Editing a nanobody against the PpiC domain of SurA

A tryptophan, the only one in the target, sits in a loop among prolines and methionines at the modelled binding site. The target is the PpiC domain of the chaperone SurA from Shewanella sp., and the binder is a nanobody. Every statement about binding here, like every structure, comes from prediction rather than measurement.

Target sequence: DVEYQIGHILIDVPNNPNSEQLEASSKRANAVLERLKSGEDFRRTAIASSSGPKALEGGIWDYMNINEMPTLFAEVINGAKKGDIIGPIKSGAGFHIIKIMD

Starting nanobody: QVKLEESGGGLVQAGRSLRLSCAASEHIDILGAMGWFRQAPGKERESVAVILQRENSPSYADSVKGRFTISRDNAKKTLYLQMNSLKPEDTAVYYCAAWHDEFFKKSSWGQGTQVTVSS

In silico complex, binder last:
């Protein structure tokens, strides 16, 4: 019965975005991802850049089982290792970046 | 899709207060979270304050703790941000945001309201 803790960064898109707005958000998400992969601290990056509801807490979610994860994230977390940074993952809310914290 | 409309921004002198309002088109007690973000010219949008349905207390950016208070009135479908002891660095467009439940399947953003704090 394995529990995971993830870090989550959301790079939002405007309401009902056009293709230019989606591309701009995608570019912001990829830039954030590159900063993280170059060694920037995930928690500080989330505080600085995330539009998600846990941004002020460094993007850190409570521990949960894989079955408790949103389907969107569960598939990409399968097989991932602690420390992996995954993304961008697109949804209606924007682009998600996930770090496997524990 | 919930629609959000901010109001209450304006030009104020440093040290003064403003109260921002965010009117929602739907009942807000069914939302997983609501919050305020701000974006100053040339900077990335940053989180200011968030209230989660499941949390015991709201979260605030360090730069606003003790000065800003987030609250909501479910009957009026309105989120508030009370901003006291305003500083020039608080100058920004302030955006209201809402997220559906813990899975963030949908998010909605207002159009923003300008707050300008003069020294």
């Amino acid at each position: 019965d394995v529990e995971y803790q993830i870090g989550h960064i959301l790079i939002d898109v405007p309401n009902n975005p056009n293709s230019e707005q989606l591309e701009a958000s995608s570019k912001r998400a990829n830039a954030v991802l590159e900063r993280l992969k170059s060694g920037e601290d995930f928690r500080r990056t989330a505080i600085a850049s995330s539009s998600g509801p846990k941004a002020l807490e460094g993007g850190i979610w409570d521990y949960m089982n894989i079955n408790e994860m949103p389907t969107l994230f569960a598939e990409v977390i399968n097989g991932a290792k602690k420390g992996d940074i995954i993304g961008p993952i697109k949804s209606g809310a924007g682009f998600h970046i996930i770090k496997i914290m524990d | 899709q919930v629609k959000l409309e901010e109001s209450g921004g304006g030009l104020v002198q440093a040290g003064r207060s403003l109260r921002l309002s965010c009117a929602a088109s739907e009942h807000i007690d069914i939302l997983g979270a609501m919050g305020w973000f701000r974006q100053a010219p040339g900077k990335e949008r940053e989180s200011v304050a968030v209230i989660l349905q499941r949390e015991n207390s709201p979260s605030y950016a360090d730069s606003v703790k003790g000065r800003f208070t987030i609250s909501r009135d479910n009957a009026k479908k309105t989120l508030y941000l009370q901003m006291n002891s305003l500083k020039p660095e608080d100058t920004a467009v302030y955006y209201c945001a809402a997220w559906h439940d813990e899975f963030f399947k949908k998010s909605s953003w207002g159009q923003g309201t300008q707050v300008t704090v003069s020294s």

Numbering is sequential along each chain and follows no antibody scheme. In the starting model, the binder's CDR3 lays Trp99 against target Gly52 and Pro53, Phe103 against Pro70, Phe104 against His8, Pro53 and Trp61, and Ser107 against Ala93. CDR2 meets the target loop from Pro53 to Glu57, and framework Arg45 forms a salt bridge with target Asp12. Each trial edits the template, meaning the best binder so far, which at first is the starting nanobody.

Trial 1, p.Phe103Ile/p.Ser107Thr in CDR3, leaves predicted binding essentially unchanged. Ile103 contacts target Pro53 and Trp61 instead of Pro70, while binder Phe104 gives up Pro53 and takes over Pro70, an exchange that may even out. Thr107 only grazes target Leu10 and Ala93, and binder Trp109 loses its contacts with target Asp12 and Asn15. Neither edit is kept.

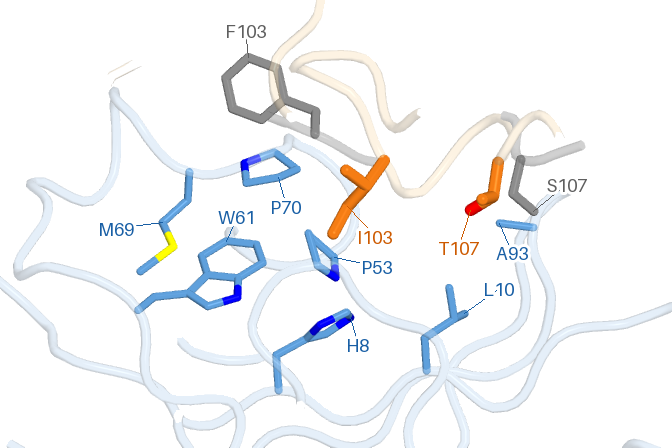
Close-up of p.Phe103Ile/p.Ser107Thr, with old side chains gray, new ones orange, and target residues including Pro53, Trp61, Pro70 and Ala93 blue. Dashes in these pictures mark polar contacts in a single prediction; a bond that most other predictions lack is treated as absent in the text.

Trial 2 makes p.Trp99Leu/p.Phe104Asp, and predicted binding is greatly reduced. Two aromatic rings that covered target His8, Gly52, Pro53 and Trp61 give way to a smaller aliphatic group and a carboxylate. The binder can no longer be placed reliably, and the loss cannot be assigned to either edit alone.

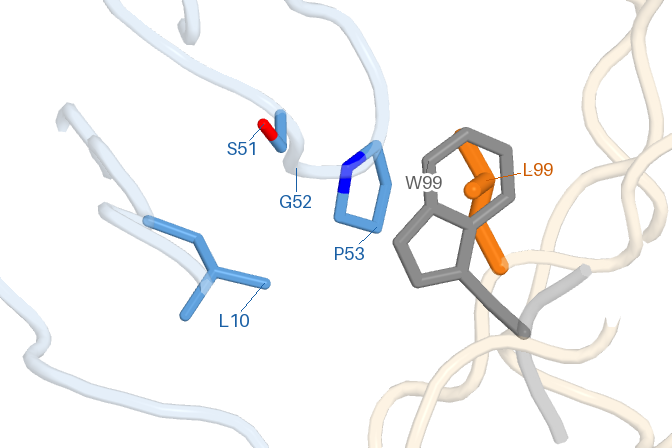
The p.Trp99Leu edit beside target Leu10, Ser51, Gly52 and Pro53.

In trial 3, p.Trp99Phe is strongly disfavored by the calculation. No dependable model of the complex emerges. Phenylalanine is still aromatic, so the fit against target Gly52 and Pro53 may depend on the broader face of the indole or on its NH group.

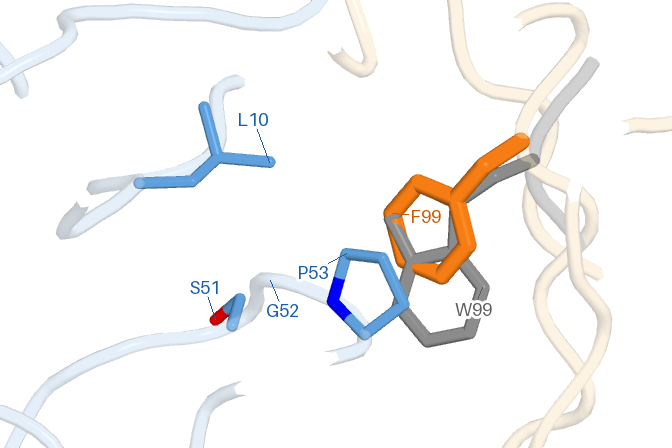
The p.Trp99Phe edit with target Ser51, Gly52 and Pro53.

Trial 4 combines p.Trp99Tyr/p.Phe104Asn, and predicted binding falls sharply. Both edits remove side chains that rested on target Pro53, but the binder's placement is too uncertain to show what the replacements do. The starting nanobody remains the template.

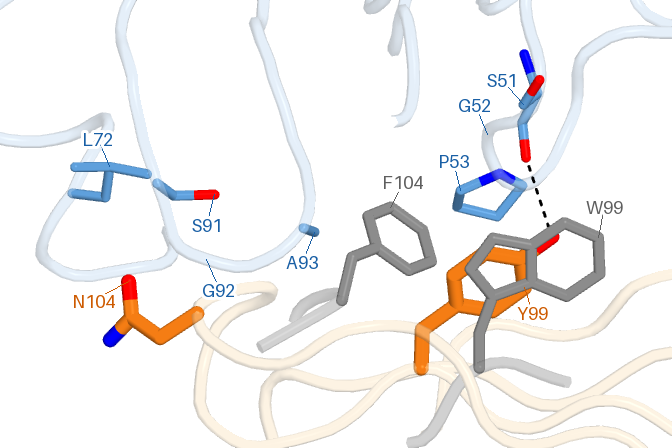
The p.Trp99Tyr/p.Phe104Asn edits with target Gly52, Pro53, Leu72 and Ser91.

With p.Glu55Asp in CDR2, trial 5 improves predicted binding. Glu55 formed a salt bridge with target Lys54 but also lay near the negative charge of target Glu57. The shorter Asp55 makes no persistent contact, which suggests that relief from repulsion outweighs the lost salt bridge. Asp55 enters the template.

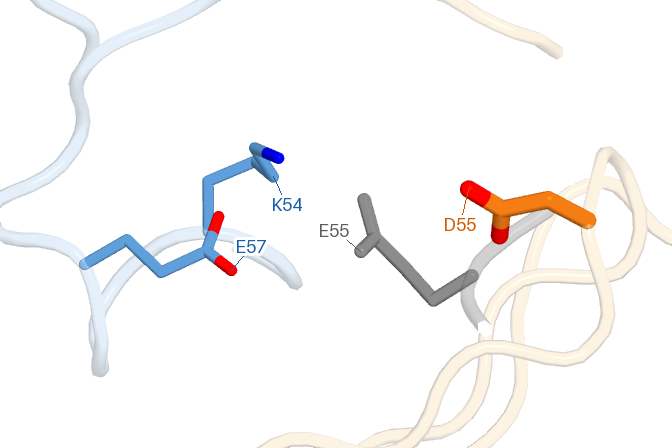
The p.Glu55Asp edit with target Lys54 and Glu57.

Trial 6 makes p.Trp99Tyr alone, and predicted binding is greatly reduced. In the template, Trp99 lies against target Gly52 and Pro53 and donates a hydrogen bond to the backbone of Ser51. Tyrosine yields no reliable arrangement, perhaps because its hydroxyl cannot stand where the indole NH does. The edit is dropped.

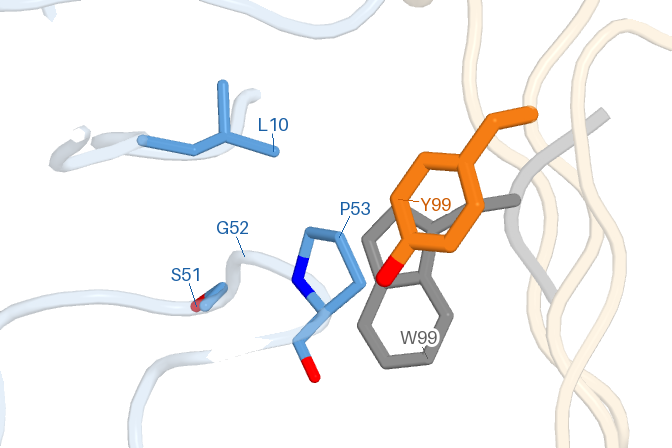
The p.Trp99Tyr edit near target Leu10, Ser51, Gly52 and Pro53.

Trial 7, p.Ser59Gly in CDR2, is strongly disfavored by the calculation. Ser59 touches target Leu56 and hydrogen-bonds to Glu57. Glycine has no side chain for either role and may also loosen the backbone, although the resulting model is too uncertain to separate these explanations. Serine stays.

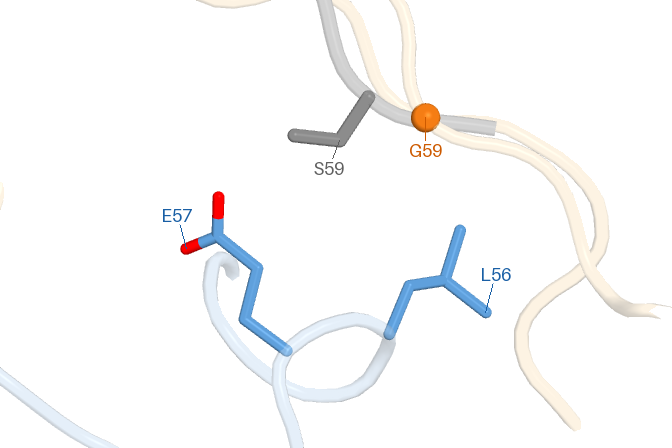
The p.Ser59Gly edit beside target Leu56 and Glu57.

In trial 8, p.Ser59Gln/p.Ser107Asn reduces predicted binding. Gln59 rests against target Leu56 and Glu57 without serine's hydrogen bond, while Asn107 still touches target Ala93. Elsewhere, binder Phe104 gains target His8, but binder Lys105 loses a backbone hydrogen bond to target Gly92. The missing bonds may explain the decline, and neither edit is kept.

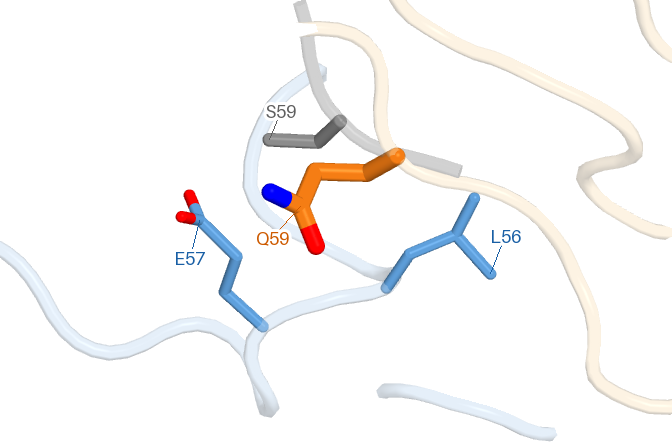
The p.Ser59Gln edit with target Leu56 and Glu57.

Trial 9 introduces p.Lys105Leu/p.Ser107Met in CDR3, and predicted binding is improved. Leu105 retains lysine's contact with target Pro70 and its backbone hydrogen bonds to Ser91, Gly92 and Ala93, and adds packing against Phe73 and Ser91. Met107 touches target Ala93 as serine did, while binder Ser59 loses its hydrogen bond to target Glu57. A branched hydrocarbon plausibly suits the nonpolar Pro70 and Phe73 better than a charged chain, but the two edits are not separated here. Both join the template.

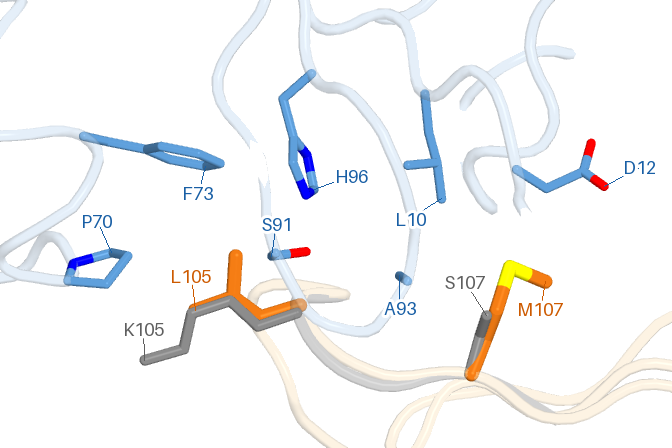
The p.Lys105Leu/p.Ser107Met edits among target Leu10, Pro70, Phe73, Ser91 and Ala93.

After p.Phe103Trp/p.Phe104Ile in trial 10, predicted binding is about the same. Trp103 keeps target Trp61, Met64 and Pro70, reaches Glu68, Met69 and Phe73, and hydrogen-bonds to the Glu68 backbone. Ile104 adds target His8 and His96, and binder Ser59 recovers its hydrogen bond. Binder Leu105, however, loses its packing on target Phe73 and Ser91, which may offset these gains. The template stands.

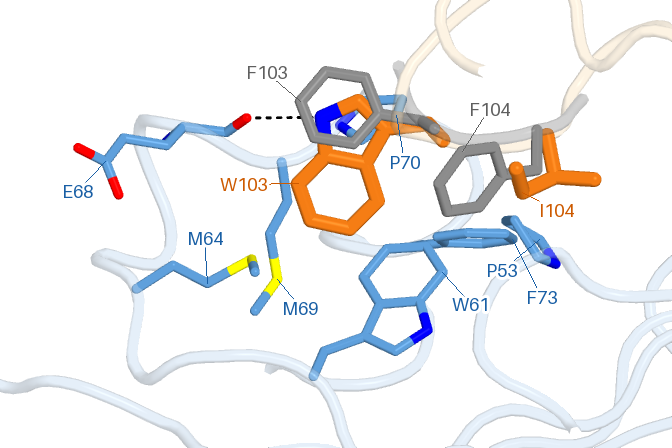
The p.Phe103Trp/p.Phe104Ile edits with target Pro53, Trp61, Glu68, Pro70 and Phe73.

Trial 11, p.Phe104Arg, is disfavored by the calculation. Arginine meets target Pro53 and Trp61 as phenylalanine did, and the Ser59 hydrogen bond returns to the binder. Yet binder Phe103 loses target Trp61, and binder Leu105 loses its backbone bond to target Gly92. A long, charged side chain seems to disturb its neighbors here, and it is not kept.

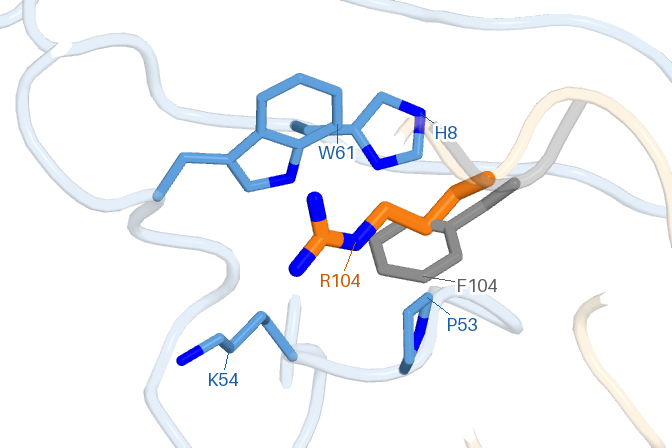
The p.Phe104Arg edit near target His8, Pro53, Lys54 and Trp61.

In trial 12, p.Phe103Tyr leaves predicted binding effectively unchanged. Tyrosine keeps target Met64 and Pro70 and trades the Trp61 contact for packing on Glu68 and a hydrogen bond to its backbone. The trade appears even, and the template keeps phenylalanine.

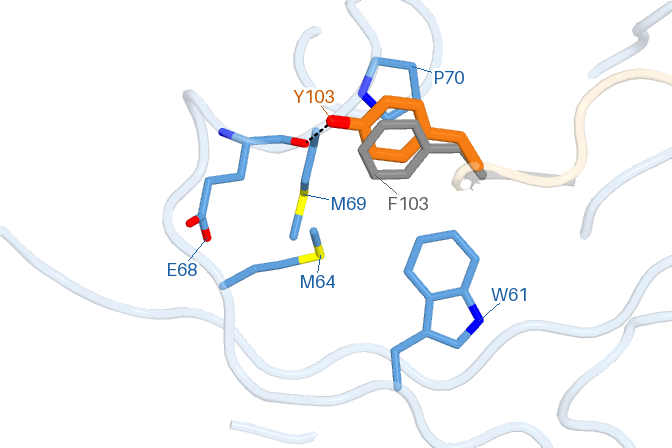
The p.Phe103Tyr edit with target Trp61, Met64, Glu68 and Pro70.

Trial 13 pairs p.Met34Leu/p.Lys106Ile, with no appreciable change in predicted binding. Position 34 in CDR1 has no lasting target contact with either side chain. In CDR3, Lys106 only brushes target Gly92 and Ala93, and Ile106 only Ala93. Both positions look peripheral, and neither edit carries forward.

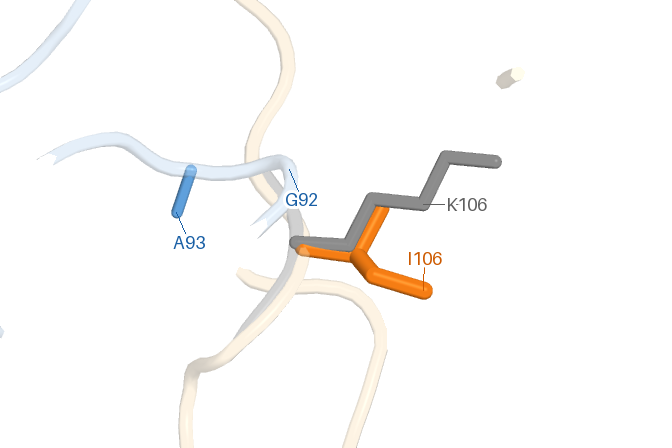
The p.Lys106Ile edit beside target Gly92 and Ala93.

Trial 14 makes p.Phe104Ala, and predicted binding is greatly improved. Alanine keeps the contact with target Pro53 and gives up Trp61. The gains appear elsewhere: binder Arg54 in CDR2 forms a salt bridge with target Asp62, and binder Met107 reaches target Leu10. Removing the ring probably lets the surrounding loops settle more closely onto the target. Ala104 enters the template.

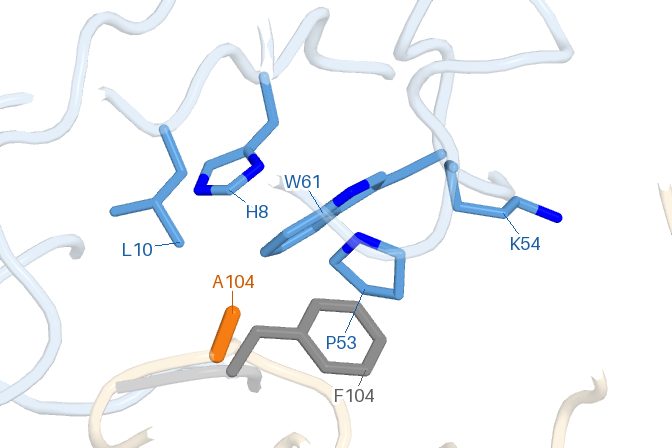
The p.Phe104Ala edit with target His8, Leu10, Pro53 and Trp61.

With p.His100Tyr/p.Phe103Asn in trial 15, predicted binding holds roughly level. Position 100 in CDR3 has no stable target contact before or after. Asn103 keeps target Trp61 and Pro70 but loses Met64 and Met69, while binder Trp109 gains target Ser51 and binder Met107 loses target Leu10. The ring at 103 appears dispensable, though the template stays as it is.

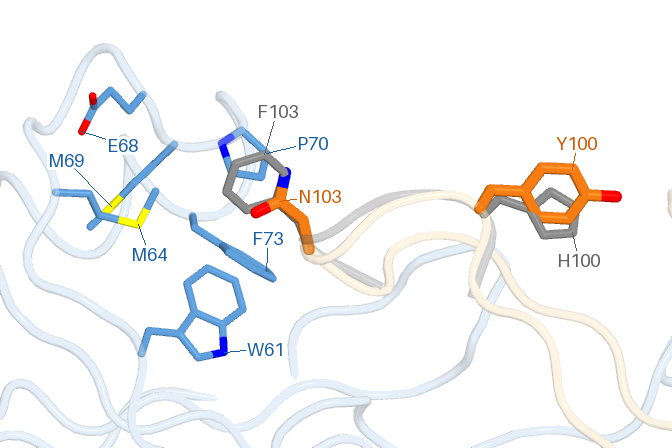
The p.His100Tyr/p.Phe103Asn edits with target Trp61, Met64, Met69 and Pro70.

Trial 16, p.Met107Ala, reduces predicted binding. Alanine still touches target Ala93 but falls short of Leu10. Binder Trp99 also loses its packing on target Ser51, although binder Trp109 picks up that residue and binder Ser59 regains its hydrogen bond. Methionine's nonpolar reach seems useful, and it is retained.

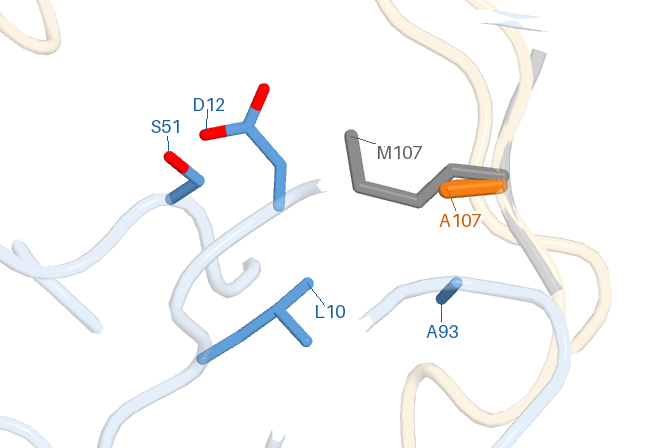
The p.Met107Ala edit near target Leu10, Asp12, Ser51 and Ala93.

In trial 17, p.Gly32Pro/p.Phe103Asn leaves predicted binding much as it was. Position 32 in CDR1 makes no sustained contact as glycine or proline. Asn103 again holds target Trp61 and Pro70 without the two methionines, a loss perhaps balanced by binder Ser59 bonding to target Glu57 and binder Trp109 touching target Ser51. Neither edit is adopted.

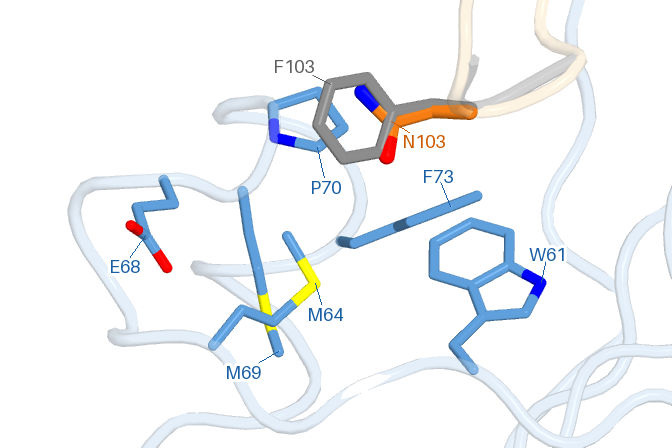
The p.Phe103Asn edit among target Trp61, Met64, Met69 and Pro70.

Trial 18 introduces p.Leu105Phe, which the calculation disfavors. The ring preserves leucine's contacts and backbone hydrogen bonds and adds target Leu72 and His96. However, binder Phe103 loses target Met69 and binder Met107 loses target Leu10, suggesting that the extra bulk displaces the rest of CDR3. Leucine stays.

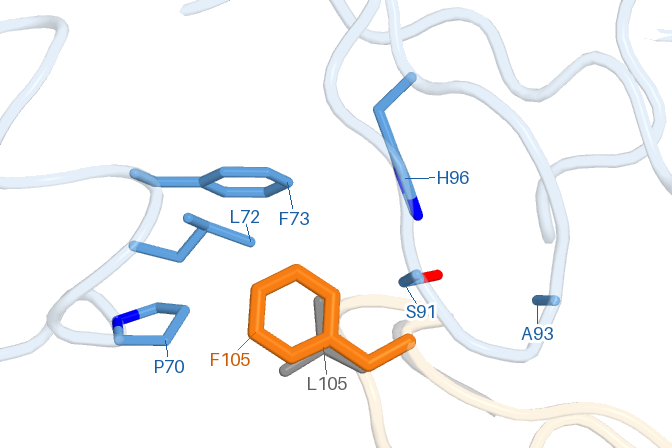
The p.Leu105Phe edit with target Pro70, Leu72, Phe73, Ser91 and His96.

Trial 19 makes p.Ala104Glu, and predicted binding is greatly reduced. Glutamate keeps target Pro53, adds packing on His8 and Gly52, and hydrogen-bonds to His8. Even so, the salt bridge from binder Arg54 to target Asp62 and the contact of binder Met107 with target Leu10 both vanish. These are the contacts that arrived with alanine, which supports the idea that a small residue here lets the binder seat better. The edit is dropped.

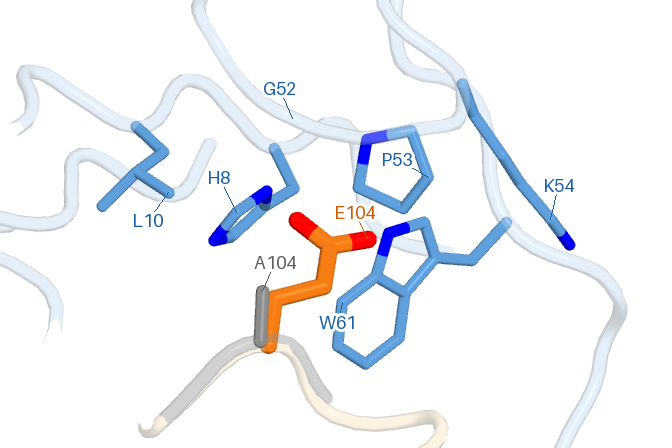
The p.Ala104Glu edit with target His8, Gly52, Pro53 and Trp61.

The best design is the template from trial 14, carrying p.Glu55Asp/p.Phe104Ala/p.Lys105Leu/p.Ser107Met. Its predicted binding is greatly improved over the start, and its interface is modelled with confidence.

Final nanobody: QVKLEESGGGLVQAGRSLRLSCAASEHIDILGAMGWFRQAPGKERESVAVILQRDNSPSYADSVKGRFTISRDNAKKTLYLQMNSLKPEDTAVYYCAAWHDEFALKMSWGQGTQVTVSS

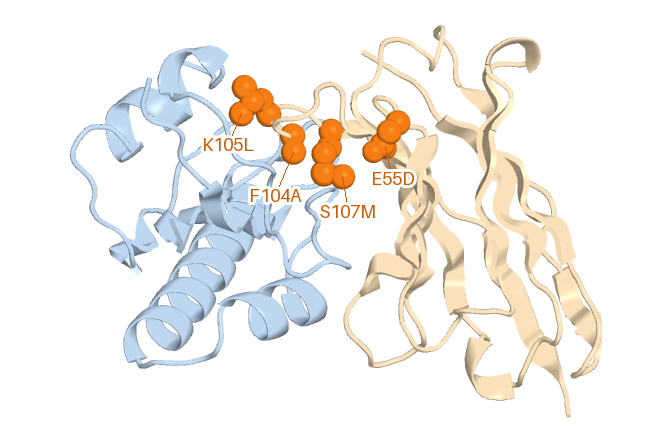
The final complex, with the target pale blue, the binder pale orange, and side chains that differ from the start as orange spheres.

Against this target, the predictions favor an interface carried mainly by CDR3. They favor tryptophan at binder position 99, lying over target Ser51 to Pro53 and bonding to the backbone, and a small alanine at 104. Leucine at 105 suits target Pro70 and Phe73 while its backbone bonds to Ser91, Gly92 and Ala93, and methionine at 107 spans target Leu10 and Ala93. Position 103 is tolerant, with aromatic, aliphatic and polar residues all appearing in comparable designs.

Around this core, the favored binder has the short Asp55, serine at 59 beside target Glu57, and salt bridges from Arg45 and Arg54 to target Asp12 and Asp62. Its Phe37, Ser47, Val50 and Trp109 add contacts that no edit tests directly. The predictions argue against replacing Trp99 even with another aromatic, against glycine at 59, bulky or charged residues at 104, phenylalanine at 105 and alanine at 107. Extra contacts at one position tend to bring no predicted gain when neighboring residues lose theirs.